# Mutations in an antibody Fv directed at a Streptomyces YCII-related domain-containing protein

The target was a YCII-related domain-containing protein from Streptomyces: MRLVYVAMTCKAAKPVTDPEVVNSALRWADHEHGALEHARIHMSRTGACAVLFINSRAPADAQDYCRKLVIQALDGEPALAGWSLSECTPLPSL

The starting Fv, with heavy (H:) and light (L:) chains each numbered sequentially, was: VH: EVQLVQSGGDLVQPGGSLRLSCAVSGFTISEYLMTWVRQAPGRGLEWVSLITSRGSTLYADSVKGRFTISRDNSKNTLYLQMNSLRVEDTAVYYCARSTDTSSPGERRAYWGQGTLVTVSS VL: DIQMTQSPSALSASVGDRVTITCQASQDIHGFLNWYQQKPGKAPKLLIYDADRLQTGVPSRFSGGGSGTDFTFTISSLQPEDIATYYCHQDFTASWTFGQGTKVELK

Predicted structure:
């Protein structure tokens, strides 16, 4: 299990407050690999942060996979228009 | 109404085994990350184990190789199998749903009532 | 593991007093910080999640703040029913860690 921290920023006046919008977009973006085990999502005033639990089905570089995953998720969900990836950092694995 | 009803706590000798149960009503456990947390008498809270919605498991180093988290989705019940028990495993054990949630207005944390495990010779 | 250090370990206060508890993480946990209340013989009860968000059904006298490594928990006007032990909790990593607790007592 590999964990990756991601931060997403929103400049919109009415930021999304439902973490399920973000979760659903991430699961949709993961459809080819099925590598996203869990997303722990923290909604913030400026967007969202998440810890992504990535299994072995993803490519060896989990950070790169998560960067691409988040970009695709944000592009594919109209409710997240104007959101962008601002941070993507691997965490110690257990 | 959400309920996490725990059972299986007992007094056991060092080296013994015990299985804890957490019967859940009000949500489907296979849709959430579920966890076990313990609290030794007069001490703070310590994470023990988790199981993801996809069934992957993780363990604290102090219990790895001795404890096994599992679930029976048909009974909506979470389990903790504890083997090779030690005196330092003495604690109240709680099952809990992760603090994250996917629904607006949903309560973010649910805990069982706790069950006491005492390991003593 | 991420160490969570609470301060103080115990305090005494009168009804109506402002109570402040601090929590320091050994590394940056961003906003992945929660506050729990625990009364004797009871399971922990979540009060504050994501550093500053009030859990549904929790009175507005409870609040949280901070980010990164330094966090605060405040009871604006202590009530008799707030006598309990309070824990900070990080859920940034899979291996959750809790502060050692702060026991709040009536003076």

All structures and outcomes described here were predicted by computation, and none was measured.

## H:R54Y, H:D100W and L:F32D

Taken as a whole, the variant with H:R54Y, H:D100W and L:F32D was predicted to bind far less tightly than the starting design. It could not be placed reliably on the target, so only the original contacts were known. H:Arg54 had hydrogen-bonded to the backbone of target Gly34 and Leu36, and H:Asp100 to target His38. L:Phe32 had rested against target Tyr5, Arg40, His42, Cys49, Ala50 and Val51. A carboxylate probably suited that partly apolar patch poorly, although no mutation could be blamed individually.

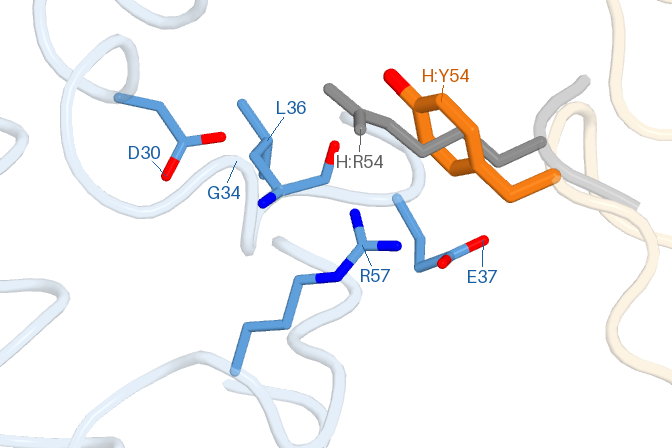
H:R54Y overlaid on the earlier pose near target Gly34, Leu36 and Glu37, with the old side chain gray, the new one orange and target residues blue. Here and below, any dashes link polar atoms that lie close in one sampled model; the discussion ignores those that don't recur across predictions.

## H:R54K and H:T101Y

The predicted outcome of H:R54K with H:T101Y was no real change in binding. In CDR-H2, the lysine kept the arginine's hydrogen bonds and added a salt bridge to target Asp30, but lay near the like charges of target Arg27 and Arg57. In CDR-H3, the tyrosine packed against target Pro19 and Glu20, whereas threonine had only grazed Pro19. These additions brought no evident benefit, and the starting design remained the running best.

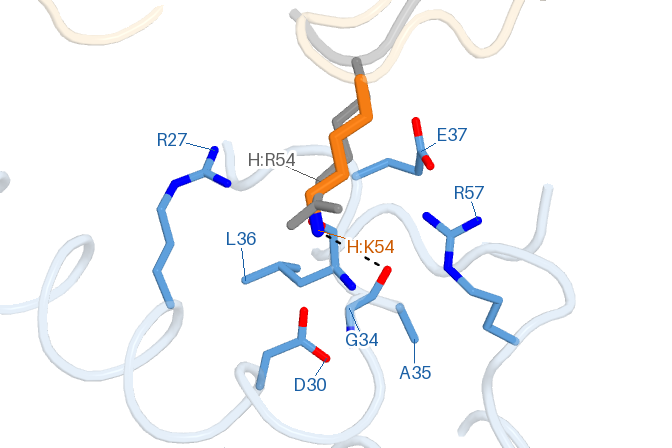
H:R54K with target Arg27, Asp30, Gly34, Leu36 and Arg57.

## H:D100N

When the H:D100N variant was set against the running best, its computed binding was inferior. The CDR-H3 aspartate had hydrogen-bonded to target His38 and leaned on Arg40, while asparagine made only marginal contact with His38. Because the two side chains are nearly identical in size, the result suggested that negative charge mattered beside this basic part of the target.

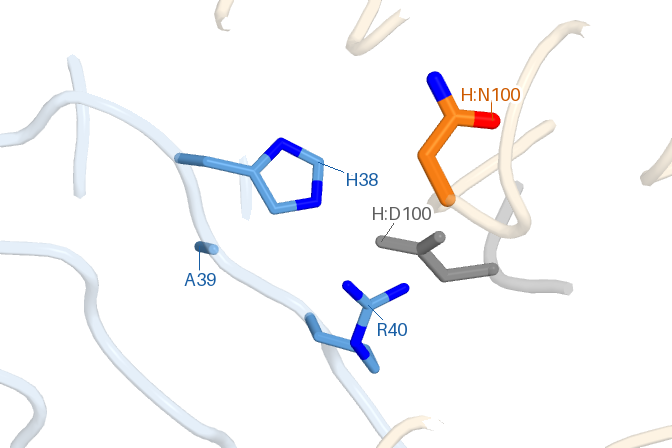
H:D100N with target His38, Ala39 and Arg40.

## H:S102F

Relative to the running best, H:S102F did not appreciably alter the modelled association. This CDR-H3 position exchanged a hydrogen bond to target Glu20 for packing against Arg27 and the stretch from Leu36 to Ala39, and its backbone bonded to Arg27. Losses elsewhere may have cancelled these gains, since H:Leu33 left target Phe53 and H:Arg54 lost its bond to target Leu36. The mutation was not retained.

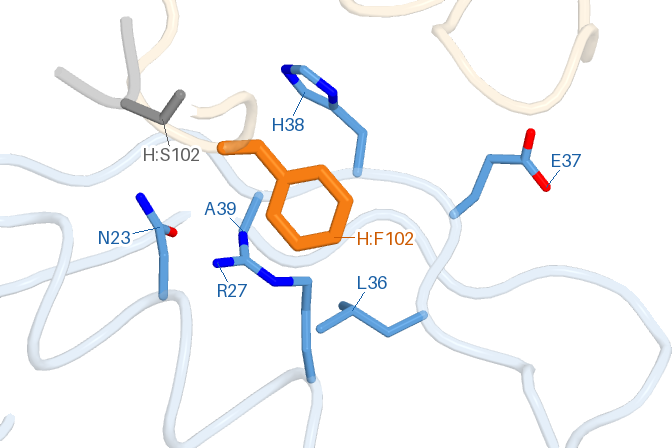
H:S102F, with the old binder overlaid on the new pose, near target Arg27, Leu36, Glu37, His38 and Ala39.

## H:A109Y, L:H30R and L:A94L

Taken together, H:A109Y, L:H30R and L:A94L were expected to make binding less tight than in the running best. H:Tyr109 only brushed target Arg40, and L:Arg30 traded a hydrogen bond to target Tyr5 for a salt bridge to Glu87. In CDR-L3, the alanine had touched target Leu94, but the larger leucine reached His38 and Phe53. Meanwhile H:Leu33 lost target Phe53, and L:Phe32 lost target Tyr5. The new leucine may have competed for an occupied surface, though its effect was not isolated.

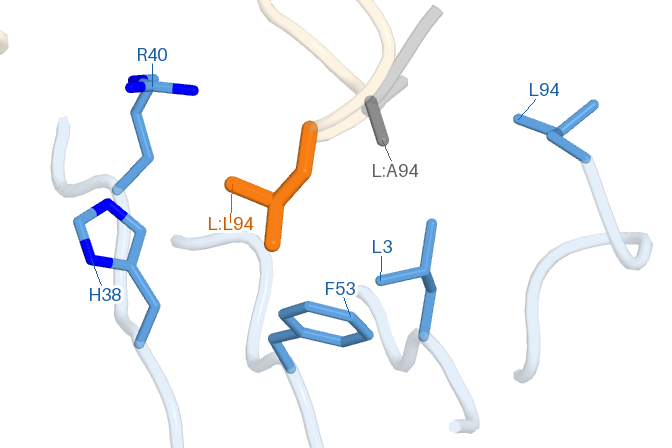
L:A94L with target His38, Phe53 and Leu94.

## H:R54K and H:A109Y

The computed outcome of H:R54K with H:A109Y was a gain in binding. The lysine again paired with target Asp30 while preserving the bonds to the Gly34 and Leu36 backbone. The CDR-H3 tyrosine just reached target Arg40, where alanine had made no lasting contact. Each mutation had appeared earlier in a variant that failed to improve, so the gain could be assigned only to the pair. Both entered the running best.

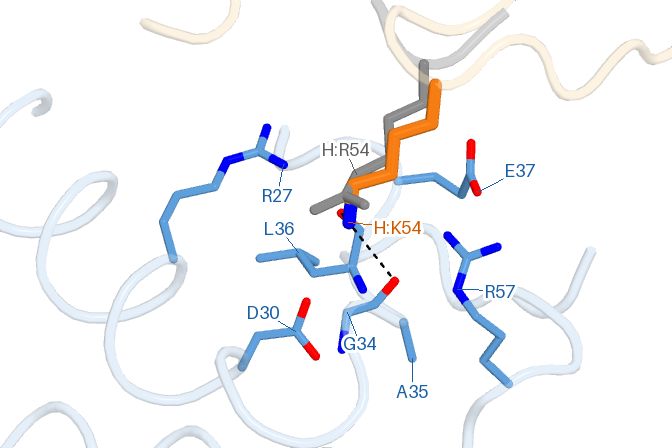
H:R54K with target Asp30, Gly34, Leu36 and Glu37.

## H:D100Y

Set against the new running best, the H:D100Y variant showed inferior predicted binding. In this background the aspartate formed a salt bridge with target Arg27 as well as its hydrogen bond to His38. Tyrosine lay against target Asn23 and His38 but made neither polar interaction. Aromatic packing was apparently a poor substitute for a complementary charge.

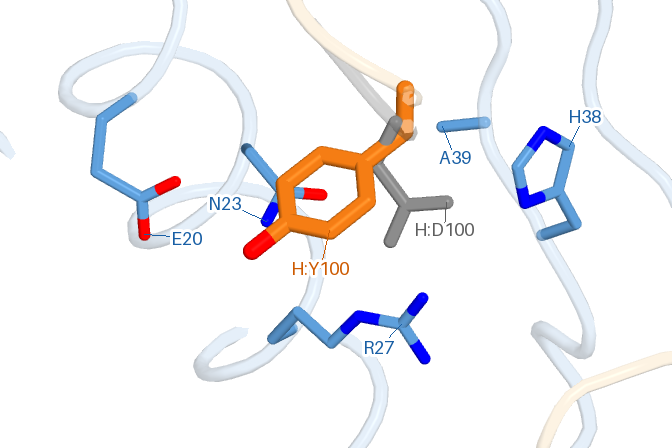
H:D100Y with target Asn23, Arg27 and His38.

## H:R108A, L:F32T and L:F92L

Relative to the running best, H:R108A, L:F32T and L:F92L greatly weakened the predicted association. Of the broad target patch covered by L:Phe32, threonine reached only His42. L:Leu92 kept target Tyr5 and Val51 but lost Leu91. H:Ala108 gave up faint contacts with target Arg40 and Ile41, and the salt bridge from H:Lys54 to target Asp30 also disappeared. Removing the flat light-chain rings was a plausible cause, but could not be separated from the other changes.

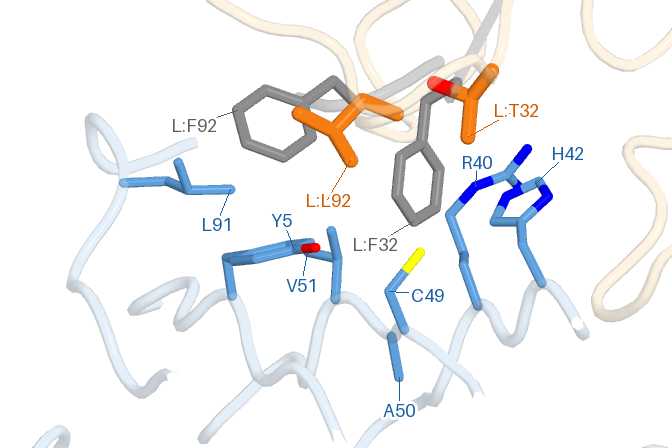
L:F32T and L:F92L with target Tyr5, His42, Val51 and Leu91.

## H:S53Y

Taken alone, H:S53Y was predicted to make the Fv bind less tightly than the running best. The CDR-H2 serine had scarcely met target Glu37, whereas tyrosine packed against Glu37 and Arg27 and hydrogen-bonded to the latter. These richer contacts did not explain the loss.

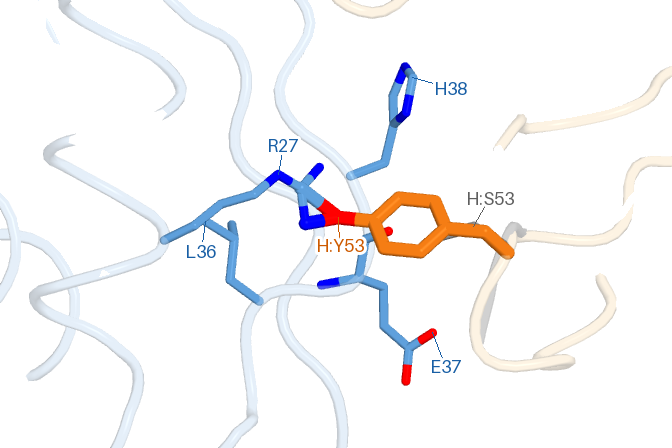
H:S53Y with target Arg27 and Glu37.

## H:T52K and L:D91W

The modelled outcome of H:T52K with L:D91W was a large loss of binding, and no dependable complex emerged. H:Thr52 had hydrogen-bonded to target Glu37, while L:Asp91 had lain against target Arg40 and bonded to it through the backbone. Although lysine might seem a natural partner for glutamate, both replacements were much larger than the originals, and either may have crowded a close-fitting site.

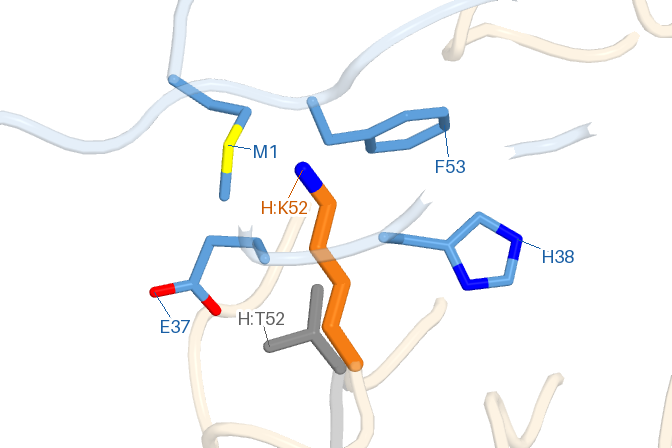
H:T52K overlaid on the earlier pose near target Met1, Glu37, His38 and Phe53.

## H:G105K, L:H30R and L:S95P

When the variant with H:G105K, L:H30R and L:S95P was set against the running best, its predicted binding was superior. H:Lys105, like the glycine before it, made no persistent contact. In CDR-L1, L:Arg30 again gave up the hydrogen bond to target Tyr5, stayed against that residue and formed a salt bridge with Glu87.

L:Pro95 touched target Leu94 as serine had, but its neighbours gained contacts: L:Thr93 with target Leu91 and the Pro92 backbone, and L:Ala94 with target Leu94 in place of Phe53. Proline restricts backbone motion and may have steadied CDR-L3, although the individual contributions remained unresolved. All three mutations were carried forward.

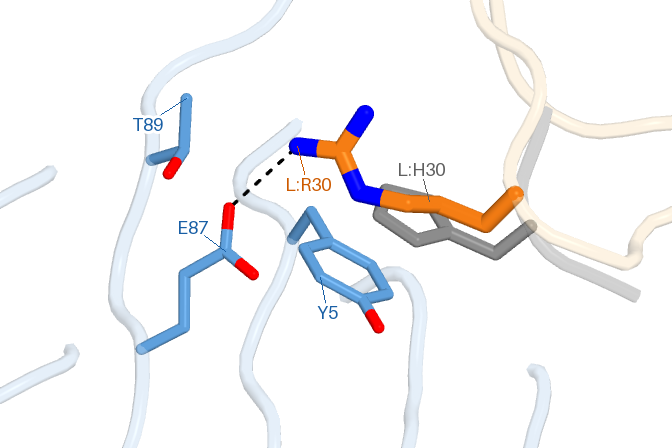
L:H30R with target Tyr5, Glu87 and Thr89.

## H:D100E and L:D50V

Relative to the running best, H:D100E with L:D50V left the computed association essentially unchanged. H:Glu100 stayed against target His38, and L:Val50 in CDR-L2 against target His42, but each lost the hydrogen bond to its histidine. This tolerance was consistent with charge at H:100 mattering more than that particular bond. Neither mutation was kept.

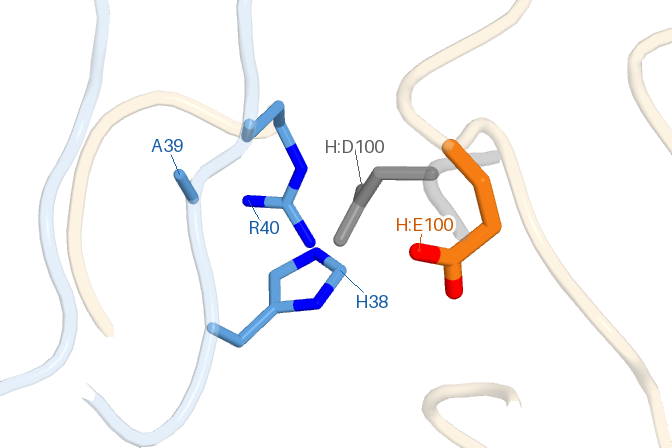
H:D100E with target His38, Ala39 and Arg40.

## H:T99S

Taken alone, the H:T99S variant was expected to bind more tightly than the running best. Threonine had made no stable target contact, and serine only skimmed target His38. The adjacent H:Asp100, however, shifted its packing from target His38 to Asn23 and Ala39. Removing the branching methyl group may therefore have acted indirectly, letting CDR-H3 settle more favorably. This variant became the running best.

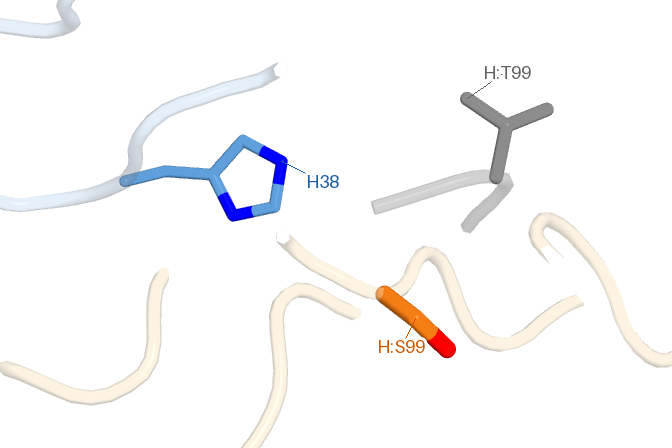
H:T99S, with the old binder overlaid on the new pose, beside target His38.

## H:D100L and L:F32S

The predicted outcome of H:D100L with L:F32S was a severe loss of binding, and the variant's position on the target was uncertain. H:Asp100 had formed a salt bridge with target Arg27, a hydrogen bond to His38 and a main-chain bond to Ile41. Leucine could not supply that charge, and serine was presumably too small to cover the patch beneath L:Phe32. Either change, or both, could have been responsible.

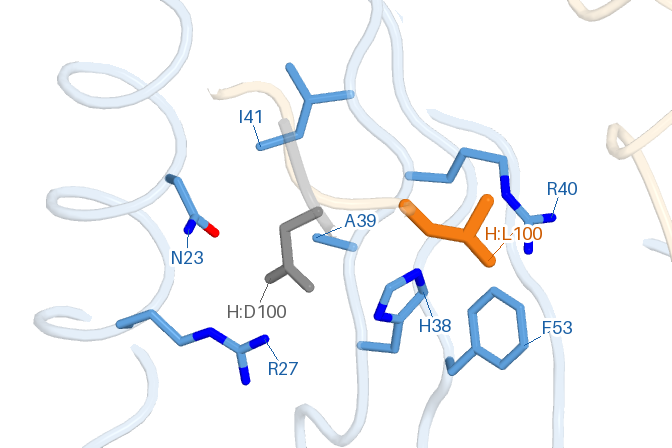
H:D100L overlaid on the earlier pose near target Asn23, Arg27, His38 and Ile41.

## H:T101S and H:R108Q

Set against the running best, the variant with H:T101S and H:R108Q was inferior in modelled binding. H:Thr101 had packed against target Pro19 and Asn23, whereas serine only approached Ala39 and Ile41. H:Gln108 lost the hydrogen bond to the target Ile41 backbone, although H:Arg107 took it over. H:Asp100 also lost its salt bridge to target Arg27, suggesting an unfavorable rearrangement of CDR-H3. The pair was not retained.

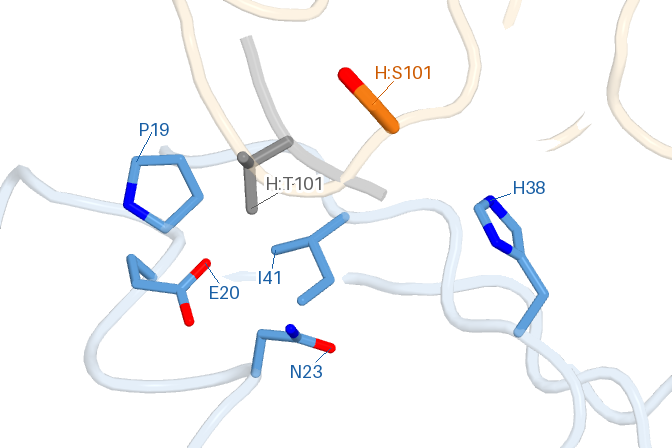
H:T101S with target Pro19, Asn23 and Ile41.

## The design with H:R54K, H:T99S, H:G105K, H:A109Y, L:H30R and L:S95P

The best design overall carried these six mutations and was predicted to bind far better than the starting Fv: VH: EVQLVQSGGDLVQPGGSLRLSCAVSGFTISEYLMTWVRQAPGRGLEWVSLITSKGSTLYADSVKGRFTISRDNSKNTLYLQMNSLRVEDTAVYYCARSSDTSSPKERRYYWGQGTLVTVSS VL: DIQMTQSPSALSASVGDRVTITCQASQDIRGFLNWYQQKPGKAPKLLIYDADRLQTGVPSRFSGGGSGTDFTFTISSLQPEDIATYYCHQDFTAPWTFGQGTKVELK

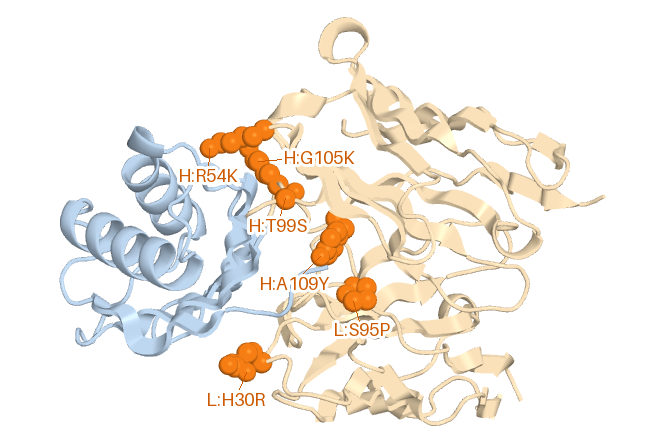
The final complex, with the target pale blue, the binder pale orange and side chains that differ from the start as orange spheres.

In this confidently modelled interface, the predictions favored aromatic packing on the target's strands, flanked by complementary charges. L:Phe32 and L:Phe92 supplied broad rings over target Tyr5 and Val51, and CDR-L3, with L:Pro95, lay along target Leu91, Pro92 and Leu94. Position H:100 called for an acidic side chain near target Arg27 and His38. H:Lys54 paired with target Asp30, L:Arg30 paired with target Glu87, and H:Tyr109 hydrogen-bonded to target Arg40, although each was favored only in combination with other mutations. Small hydroxyl side chains suited H:52, H:53 and H:56 around target Glu37, and serine was preferred to threonine at H:99.

The predictions argued against neutral residues at H:100 and a bulky ring at H:53. Combined mutations also cautioned against shrinking the light-chain phenylalanines, enlarging H:Thr52 and L:Asp91, or shortening H:Thr101 and H:Arg108. Additional contacts alone did not ensure better predicted binding, and the favored designs all kept the aromatic patch and the acid at H:100 intact.